The starting design is an antibody Fv modelled against a bacterial YgiT-type zinc finger domain-containing protein. It sits across a helix and the neighbouring strands and loops, with the heavy chain (HC) making most of the contact and the light chain (LC) little.

Target: MLCDICGSEGVKVRQITRTYGKGKDLLVIENIPVITCTHCGESYLTAETLHRIQQIKTNRKNLAVERPVEVASFGS

Starting design: VH: QITLKESGPTLVKPTQTLTLTCTFSGFSADLKSFILSWIRQPPGKALEWLASIYENDWLENNPSLKSRLTVTKDTSKNQVVLTMTNMDPVDTATYYCARVKVSPSESISFKVWGQGTLVTVSS VL: DIQMTQSPSSLSTSVGDRVTITCRASQGISDYLAWYQQKPGKAPKLLIYAASNLRSGVASRFSGSGSGTDFTFTISSLQPEDVATYFCQQSLGGTFTFGQGTKLEIK

Here is the predicted structure of the unmutated complex.
């Protein structure tokens, strides 16, 4: 796999989890592939990855699964 | 070295169709990160995003202009073409193409810009 | 649609001065904000992406901060070559809107 920015072969794909929104509107997207080049240091998403994240956000009712989550407030 | 250049007519009459070509070099339209956008700037006014085309030919466009815009890509020529119908004097602007960067946080910015081409719409 | 309100609209100050420009989004946009410099007759130049990340090759006197709705762009010590118009741009939800710009001049 080549880096789209510098053309080097030293790319790694790492998966990240991101959260969107707060409270009852919280959405978690797991296993987002982030491309990182070890040569030039750039990190980026593919256009396909960006599009899939946007589709999940706009159609979360059909594409996300509800799970209970523990929420703690650090201080109040 | 990455470059983009806009080309096309500089004067268009009201109701005519504008066709602008963005020719780019230093990267391929086959890259999995390929997103290229058209953005315009009326004289003395804010920039306005028009449309973005993805490596798989997916198109996103400004909802207020959606019915007037067509964007196509020719990977073999390293070109992206904007077509905008029913031009009006309010569409007078400098038109830019720009290469998009998508950060890991999904923040989107326009990393590399063409020099722009001024298109005047008048009778 | 997300409106970007930029202030001030223009600013005149001296070489060496600290310059601060703000952008306010009409709703929360996390860190989905970029800052651009545009000189007359030239295309915009990206300076800062994701609110605070300085683009490679951009001078360290430029910085950005903020998240949510309130964002700040700073030039720590104004140089003569920094005369330009500066714009913010949001990228939430796959649409993009720009601030109206701040025209920066030197006294």
């Amino acid at each position: 796999m080549l880096c789209d920015i510098c053309g080097s072969e030293g790319v790694k794909v790492r998966q990240i989890t991101r959260t969107y929104g707060k409270g009852k509107d919280l959405l978690v997207i797991e296993n987002i592939p982030v491309i990182t080049c070890t040569h030039c240091g750039e990190s980026y998403l593919t256009a396909e990855t960006l599009h899939r994240i946007q589709q999940i956000k706009t159609n979360r009712k059909n594409l996300a699964v509800e799970r209970p989550v523990e929420v703690a407030s650090f201080g109040s | 070295q990455i470059t983009l250049k806009e080309s096309g007519p500089t004067l268009v009459k009201p109701t005519q169709t504008l066709t602008l070509t963005c020719t780019f070099s230093g990267f391929s339209a086959d890259l999995k990160s390929f997103i290229l956008s058209w953005i315009r700037q009326p004289p003395g006014k804010a920039l306005e995003w028009l449309a973005s085309i993805y490596e798989n030919d997916w198109l996103e466009n400004n909802p207020s202009l959606k019915s007037r815009l067509t964007v196509t890509k020719d990977t073999s020529k390293n070109q992206v073409v904007l077509t905008m119908t029913n031009m009006d004097p309010v569409d007078t602007a400098t038109y830019y193409c720009a290469r998009v960067k998508v950060s890991p946080s999904e923040s989107i910015s326009f990393k590399v810009w063409g020099q722009g081409t001024l298109v005047t719409v008048s009778s | 649609d997300i409106q970007m309100t930029q202030s001030p609209s223009s600013l005149s100050t001296s070489v060496g001065d600290r310059v601060t420009i703000t952008c306010r989004a009409s709703q929360g946009i996390s860190d989905y904000l970029a800052w651009y410099q545009q000189k007359p007759g030239k295309a915009p130049k990206l300076l800062i992406y994701a609110a605070s990340n300085l683009r490679s090759g951009v001078a360290s006197r430029f910085s950005g901060s903020g998240s949510g709705t309130d964002f700040t762009f700073t030039i720590s010590s104004l140089q003569p070559e920094d005369v330009a118009t500066y714009f913010c741009q949001q990228s939430l939800g796959g649409t993009f809107t720009f601030g109206q710009g701040t025209k920066l001049e030197i006294k």

Numbering is sequential along each chain. Binder residues are marked HC or LC, and unmarked residues belong to the target. CDR-H1 meets the loop residue Asp4 and the start of the helix at Ala47, while CDR-H2 lies along the helix at Ala47, Leu50 and His51. CDR-H3 reaches from Glu42 and Leu45 across to Arg18, Tyr20 and Lys57.

All structures and effects described here are predicted, and none is measured. Each mutant is made from, and compared with, the best design so far, called the template.

The first mutant changes HC Tyr54 to His in CDR-H2, where the tyrosine rests against Ala47 and Leu50. For this binder, the replacement is predicted to be binding-neutral, and the template is unchanged. Histidine keeps the contact with Ala47 but loses Leu50, which suggests that a smaller ring is sufficient here.

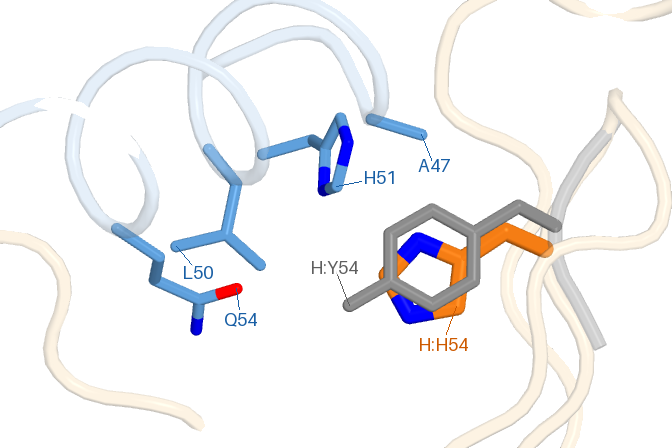
HC Tyr54 to His beside Ala47, Leu50, His51 and Gln54, with the old side chain gray, the new one orange and target residues blue. In every panel, a dashed line is a polar contact in that particular model; the text counts only contacts that most of the models share.

HC Leu31 to Tyr alters a CDR-H1 residue that lies against Asp4. In a word, the predicted effect is neutral, and leucine stays. Tyrosine touches the same aspartate, and its ring and hydroxyl appear to find no additional partner.

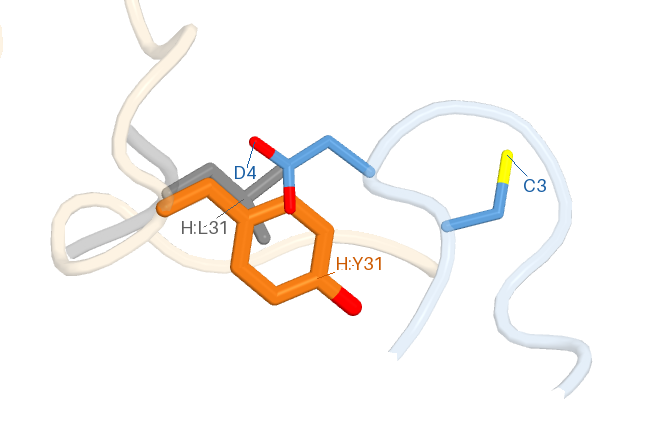
HC Leu31 to Tyr, with Cys3 and Asp4 of the target.

HC Val102 to Lys replaces a CDR-H3 residue that forms a backbone-to-backbone hydrogen bond with Leu45 and nestles against Leu45 and Leu50. After this replacement, the predicted affinity is lower, so valine is kept. The mutant cannot be placed reliably on the target, leaving its contacts unknown. A long, charged side chain is probably ill suited to a site between two leucines.

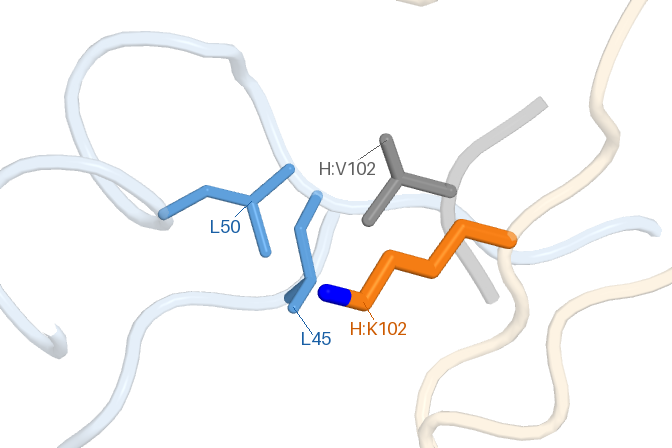
HC Val102 to Lys, shown with Leu45 and Leu50.

HC Val102 to Trp puts a large aromatic group at the same site, in place of the valine touching Leu45 and Leu50. Tryptophan makes the modelled binding weaker and is not adopted. No dependable pose emerges, but the result suggests that hydrophobic character is not enough and that size or shape matters.

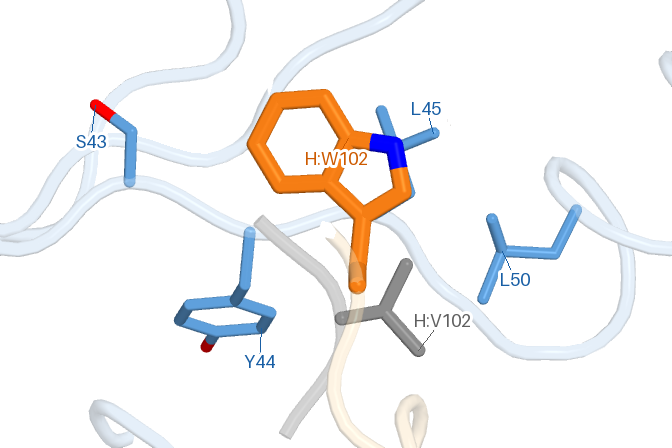
HC Val102 to Trp near Ser43, Tyr44, Leu45 and Leu50.

HC Val102 to Tyr exchanges the valine between those leucines for a single ring bearing a hydroxyl. In this binder, tyrosine is predicted to hinder binding, and valine remains. The pose is again uncertain. Lysine, tryptophan and tyrosine are all larger than valine, so crowding beside the backbone bond to Leu45 is a plausible common cause.

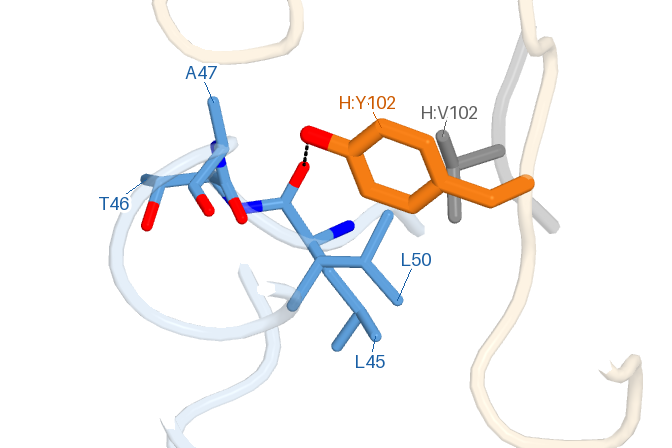
HC Val102 to Tyr, with Leu45, Thr46, Ala47 and Leu50.

HC Glu55 to Tyr changes a CDR-H2 residue that only grazes Ala47. Put briefly, the computed result is far better, and this mutant becomes the template. Tyrosine lies against both Ala47 and Glu48. HC Lys32 also engages Glu48, adding a salt bridge, a backbone hydrogen bond and packing, while losing its contact with Thr46. Asp4 loses its contact with HC Leu31 and its bond to the backbone of HC Ser33. The ring probably covers the start of the helix better, and removing a negative charge near Glu48 may also contribute.

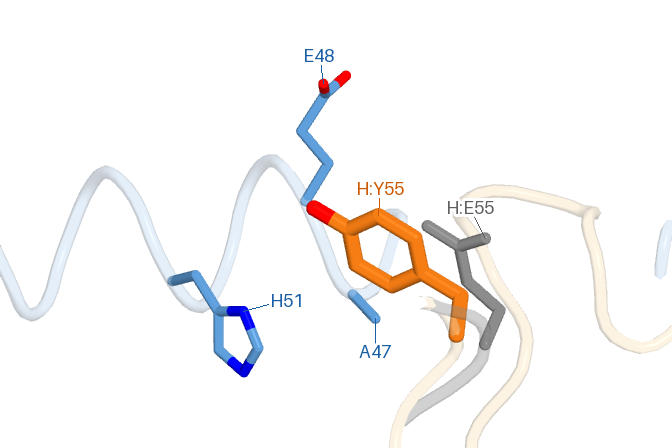
HC Glu55 to Tyr beside the helix residues Ala47, Glu48 and His51.

On the new template, HC Lys32 to Asn removes the side chain that pairs with Glu48, at a position whose backbone bonds to Ala47 and Glu48. The expected affinity afterwards is about the same, and lysine is retained. Asparagine keeps both backbone bonds, hydrogen-bonds to Glu48 and touches Thr46. These neutral contacts can apparently stand in for the salt bridge.

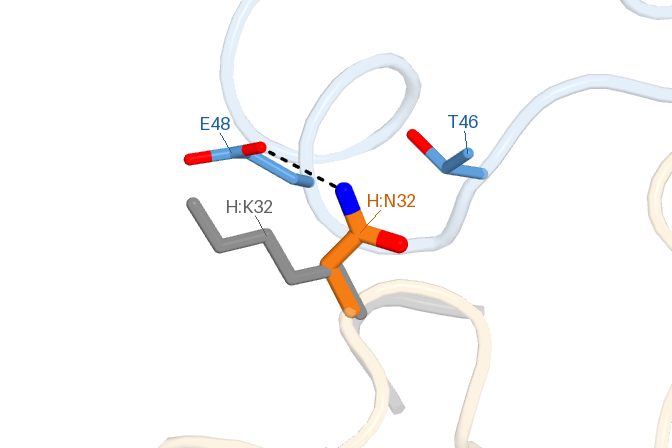
HC Lys32 to Asn, shown with Thr46 and Glu48.

HC Pro104 to Asp replaces a CDR-H3 proline seated on the strand residues Val34, Ser43 and Tyr44. Aspartate makes the predicted binding weaker, so proline stays. The new residue forms a salt bridge with Arg14 and still touches Val34 and Ser43, but not Tyr44. The charge pair probably fails to repay the loss of a rigid, nonpolar ring beside Val34.

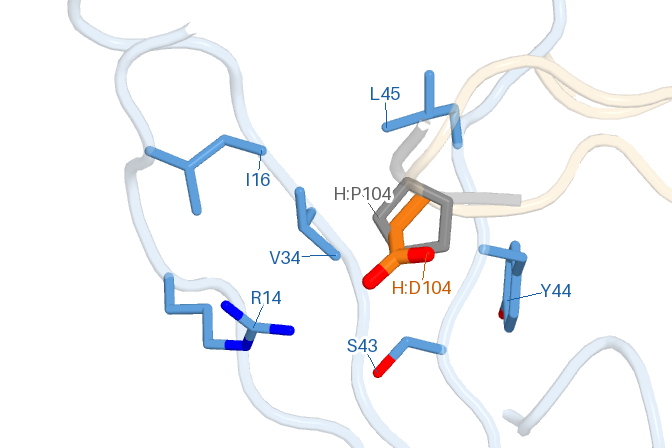
HC Pro104 to Asp among Arg14, Val34, Ser43 and Tyr44.

HC Val102 to Trp is next made alongside HC Tyr55, again replacing the valine that contacts Leu45 and Leu50. For this template, it is predicted to hinder binding severely and is discarded. The complex has no trustworthy pose. The added contacts at the helix do not seem to compensate for bulk at this position.

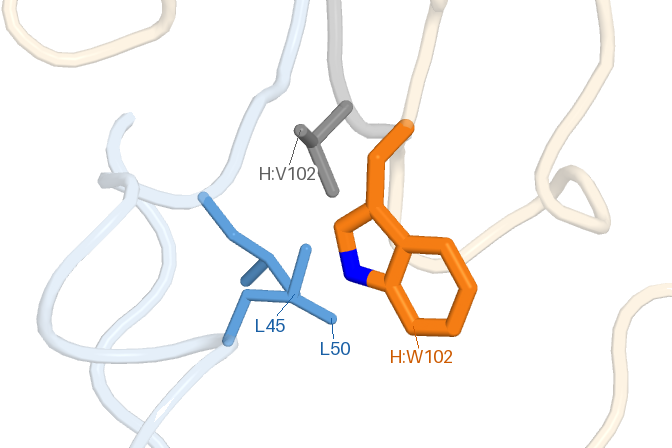
HC Val102 to Trp on the HC Tyr55 template, with Leu45 and Leu50.

LC Tyr49 to Lys alters a framework residue in marginal contact with Glu42 and Ser43. The one-word summary of the prediction is worse, and tyrosine is kept. Lysine gains a salt bridge with Glu42, and HC Lys101 gains contact with Tyr44, so the contacts do not explain the decline. One possibility is that a second lysine is unfavorable near HC Lys101, which already pairs with Glu42.

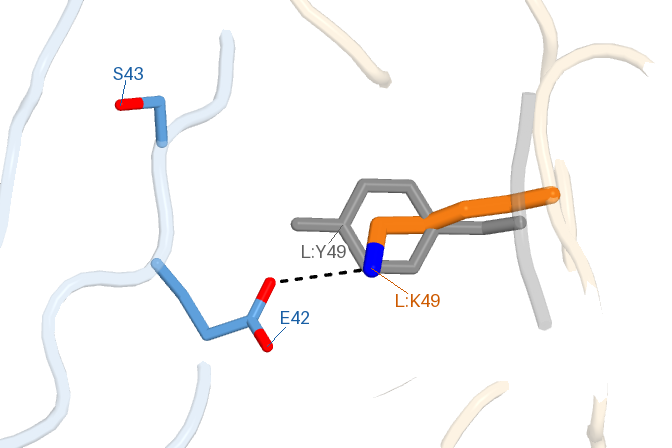
LC Tyr49 to Lys beside Glu42 and Ser43.

HC Glu106 to Val replaces a CDR-H3 glutamate that forms salt bridges with Arg18 and Lys57, hydrogen-bonds to Tyr20, and lies against Tyr20, Leu50 and Ile53. After the replacement, the computed affinity is far lower, and glutamate stays. Valine touches Arg18, Ile32, Leu45 and Ile53 but makes none of the polar bonds. HC Lys32 also trades Glu48 for Asp4 and Thr46. The likely main cost is leaving two positive target residues without their acidic partner.

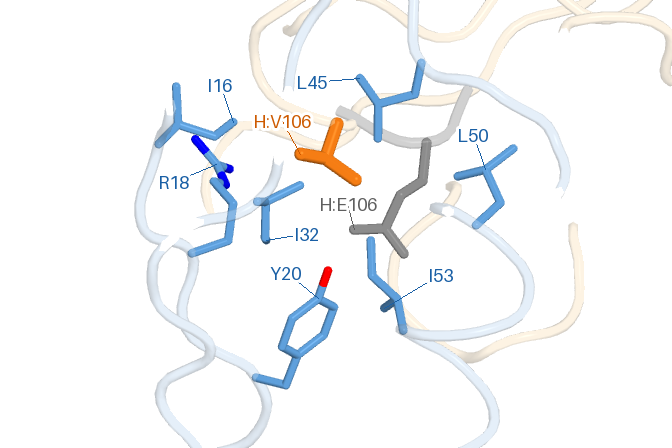
HC Glu106 to Val among Arg18, Tyr20, Ile32, Leu45, Leu50 and Ile53.

LC Arg55 to Phe changes a CDR-L2 residue that just brushes Glu42. Phenylalanine makes the predicted binding stronger and joins HC Tyr55 in the template. Its ring rests on Ile5 and Glu42, and LC Tyr49 now both contacts and hydrogen-bonds to Glu42. A nonpolar ring probably suits Ile5 better than arginine does, and it may help seat the neighbouring tyrosine.

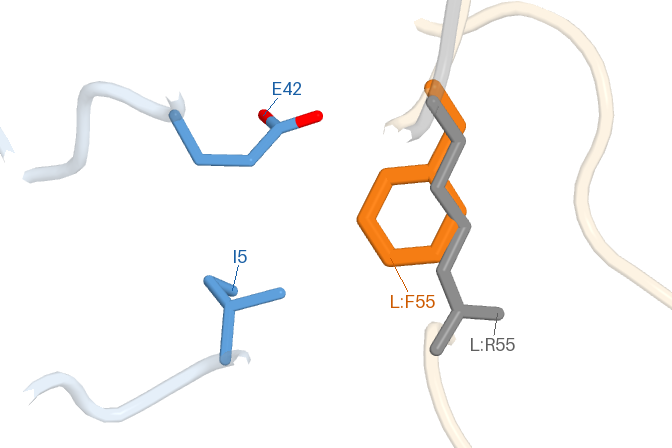
LC Arg55 to Phe, shown with Ile5 and Glu42.

HC Ile108 to Ser shortens a CDR-H3 residue that, in this template, makes only glancing contact with Leu50. Here the replacement is expected to hinder binding, and isoleucine remains. Serine has no persistent contact with the target. So small a loss hardly explains the result, and isoleucine may also support the shape of its own loop.

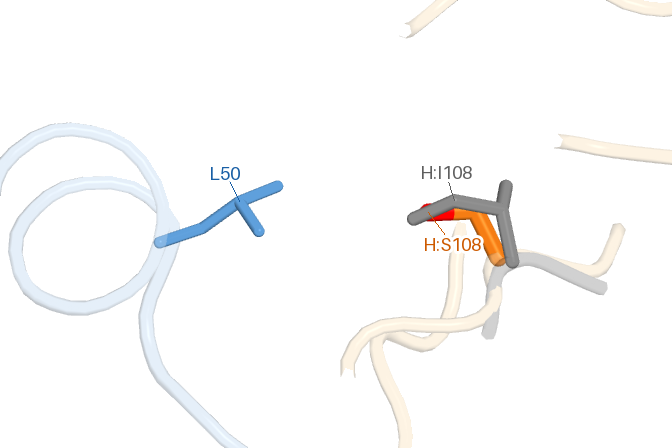
HC Ile108 to Ser, with Leu50 of the target.

HC Ser33 to Gln lengthens a CDR-H1 residue that hydrogen-bonds to Asp4 and touches Thr46. In a word, the modelled outcome is neutral, so serine is kept. Glutamine loses the hydrogen bond but lies against both residues, and the added contact may offset that loss.

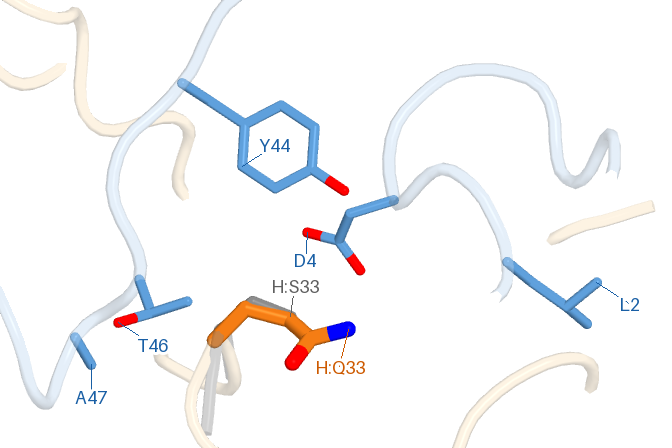
HC Ser33 to Gln near Leu2, Asp4, Tyr44, Thr46 and Ala47.

HC Val100 to Tyr enlarges a CDR-H3 residue that scarcely reaches Asp4. With tyrosine in place, the predicted affinity is much lower, and the mutant is set aside. The ring only skims Leu50. Elsewhere, HC Lys32 loses its backbone bond to Glu48, HC Ser33 its contact with Thr46, and LC Tyr49 its packing against Glu42. Such scattered losses suggest that the extra bulk shifts how the whole Fv sits.

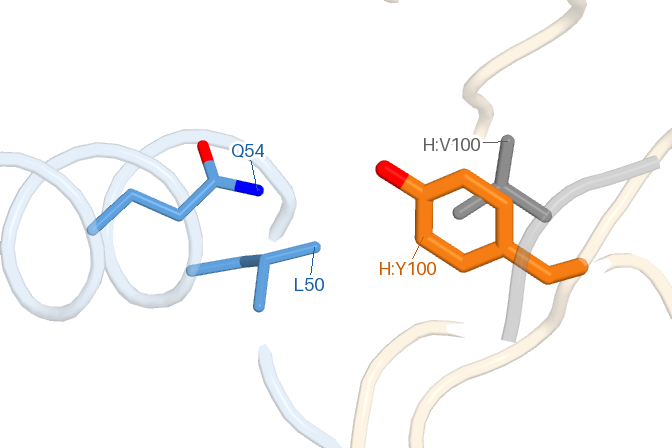
HC Val100 to Tyr near Leu50 and Gln54, with the old binder laid onto the new pose.

HC Tyr55 to Asn puts a small, neutral amide in place of the ring covering Ala47 and Glu48. This makes the computed binding far weaker, and tyrosine stays. Asparagine hardly reaches Ala47, and HC Lys32 leaves Glu48 for Asp4 and Thr46, much as in the starting design. Since both asparagine and glutamate fare poorly, the benefit of tyrosine probably comes from its ring more than from the absence of charge.

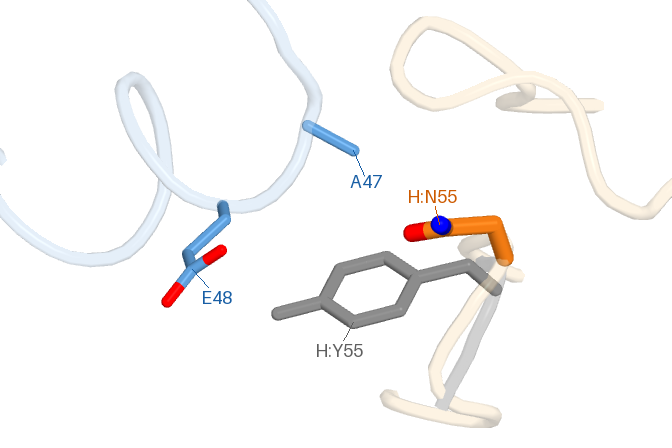
HC Tyr55 to Asn beside Ala47 and Glu48.

HC Lys111 to His replaces a CDR-H3 lysine that forms a salt bridge with Asp4, hydrogen-bonds to its backbone and touches Ile5. For this binder, the replacement is predicted to be binding-neutral, and the template stands. Histidine keeps only the Ile5 contact, while LC Ser56 gains a hydrogen bond to the backbone of Cys40. That bond may balance the losses at Asp4.

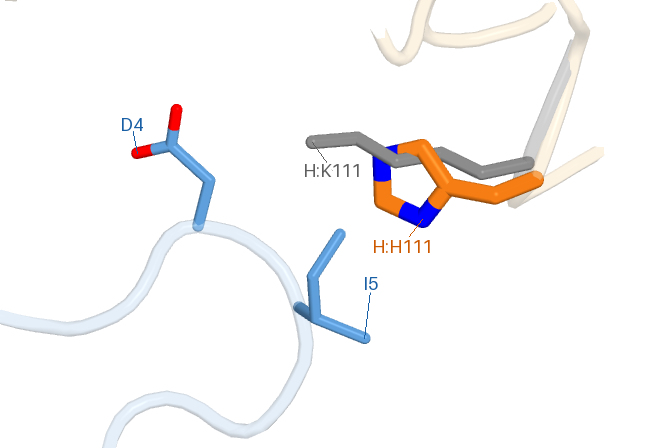
HC Lys111 to His, shown with Asp4 and Ile5.

The best design of the series carries HC Glu55 to Tyr and LC Arg55 to Phe. It is predicted to bind far better than the starting design, and its interface is modelled with confidence.

Final design: VH: QITLKESGPTLVKPTQTLTLTCTFSGFSADLKSFILSWIRQPPGKALEWLASIYYNDWLENNPSLKSRLTVTKDTSKNQVVLTMTNMDPVDTATYYCARVKVSPSESISFKVWGQGTLVTVSS VL: DIQMTQSPSSLSTSVGDRVTITCRASQGISDYLAWYQQKPGKAPKLLIYAASNLFSGVASRFSGSGSGTDFTFTISSLQPEDVATYFCQQSLGGTFTFGQGTKLEIK

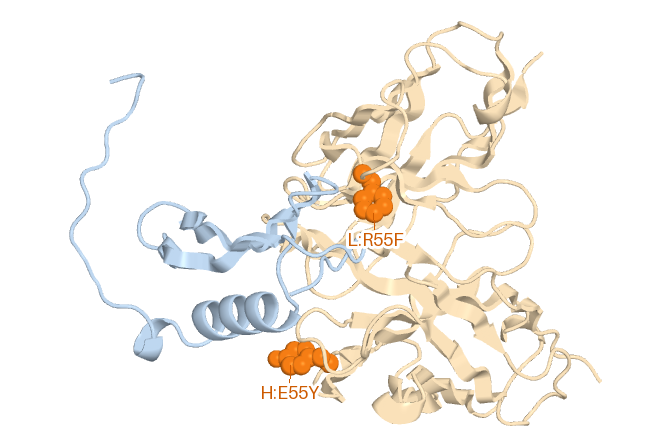
The final complex, with the target pale blue, the binder pale orange and the side chains that differ from the start as orange spheres.

Against this target, the predictions favor a CDR-H3 with a compact hydrophobic residue at HC 102 against Leu45 and Leu50, proline at HC 104 over Val34, and glutamate at HC 106 to meet Arg18, Tyr20 and Lys57. On either side, they favor aromatic rings: tyrosine at HC 55 on Ala47 and Glu48, phenylalanine at LC 55 on Ile5 and Glu42, and tyrosine at LC 49 beside it. Valine at HC 100 and isoleucine at HC 108 are also preferred, despite little direct contact. HC positions 31, 32, 33, 54 and 111 each tolerate the one alternative tried.

The predictions disfavor larger side chains at HC 100 and HC 102, loss of the acid at HC 106, and small polar residues at HC 55 or HC 108. They also disfavor trading a ring for a charge at HC 104 or LC 49, even though each trade creates a salt bridge.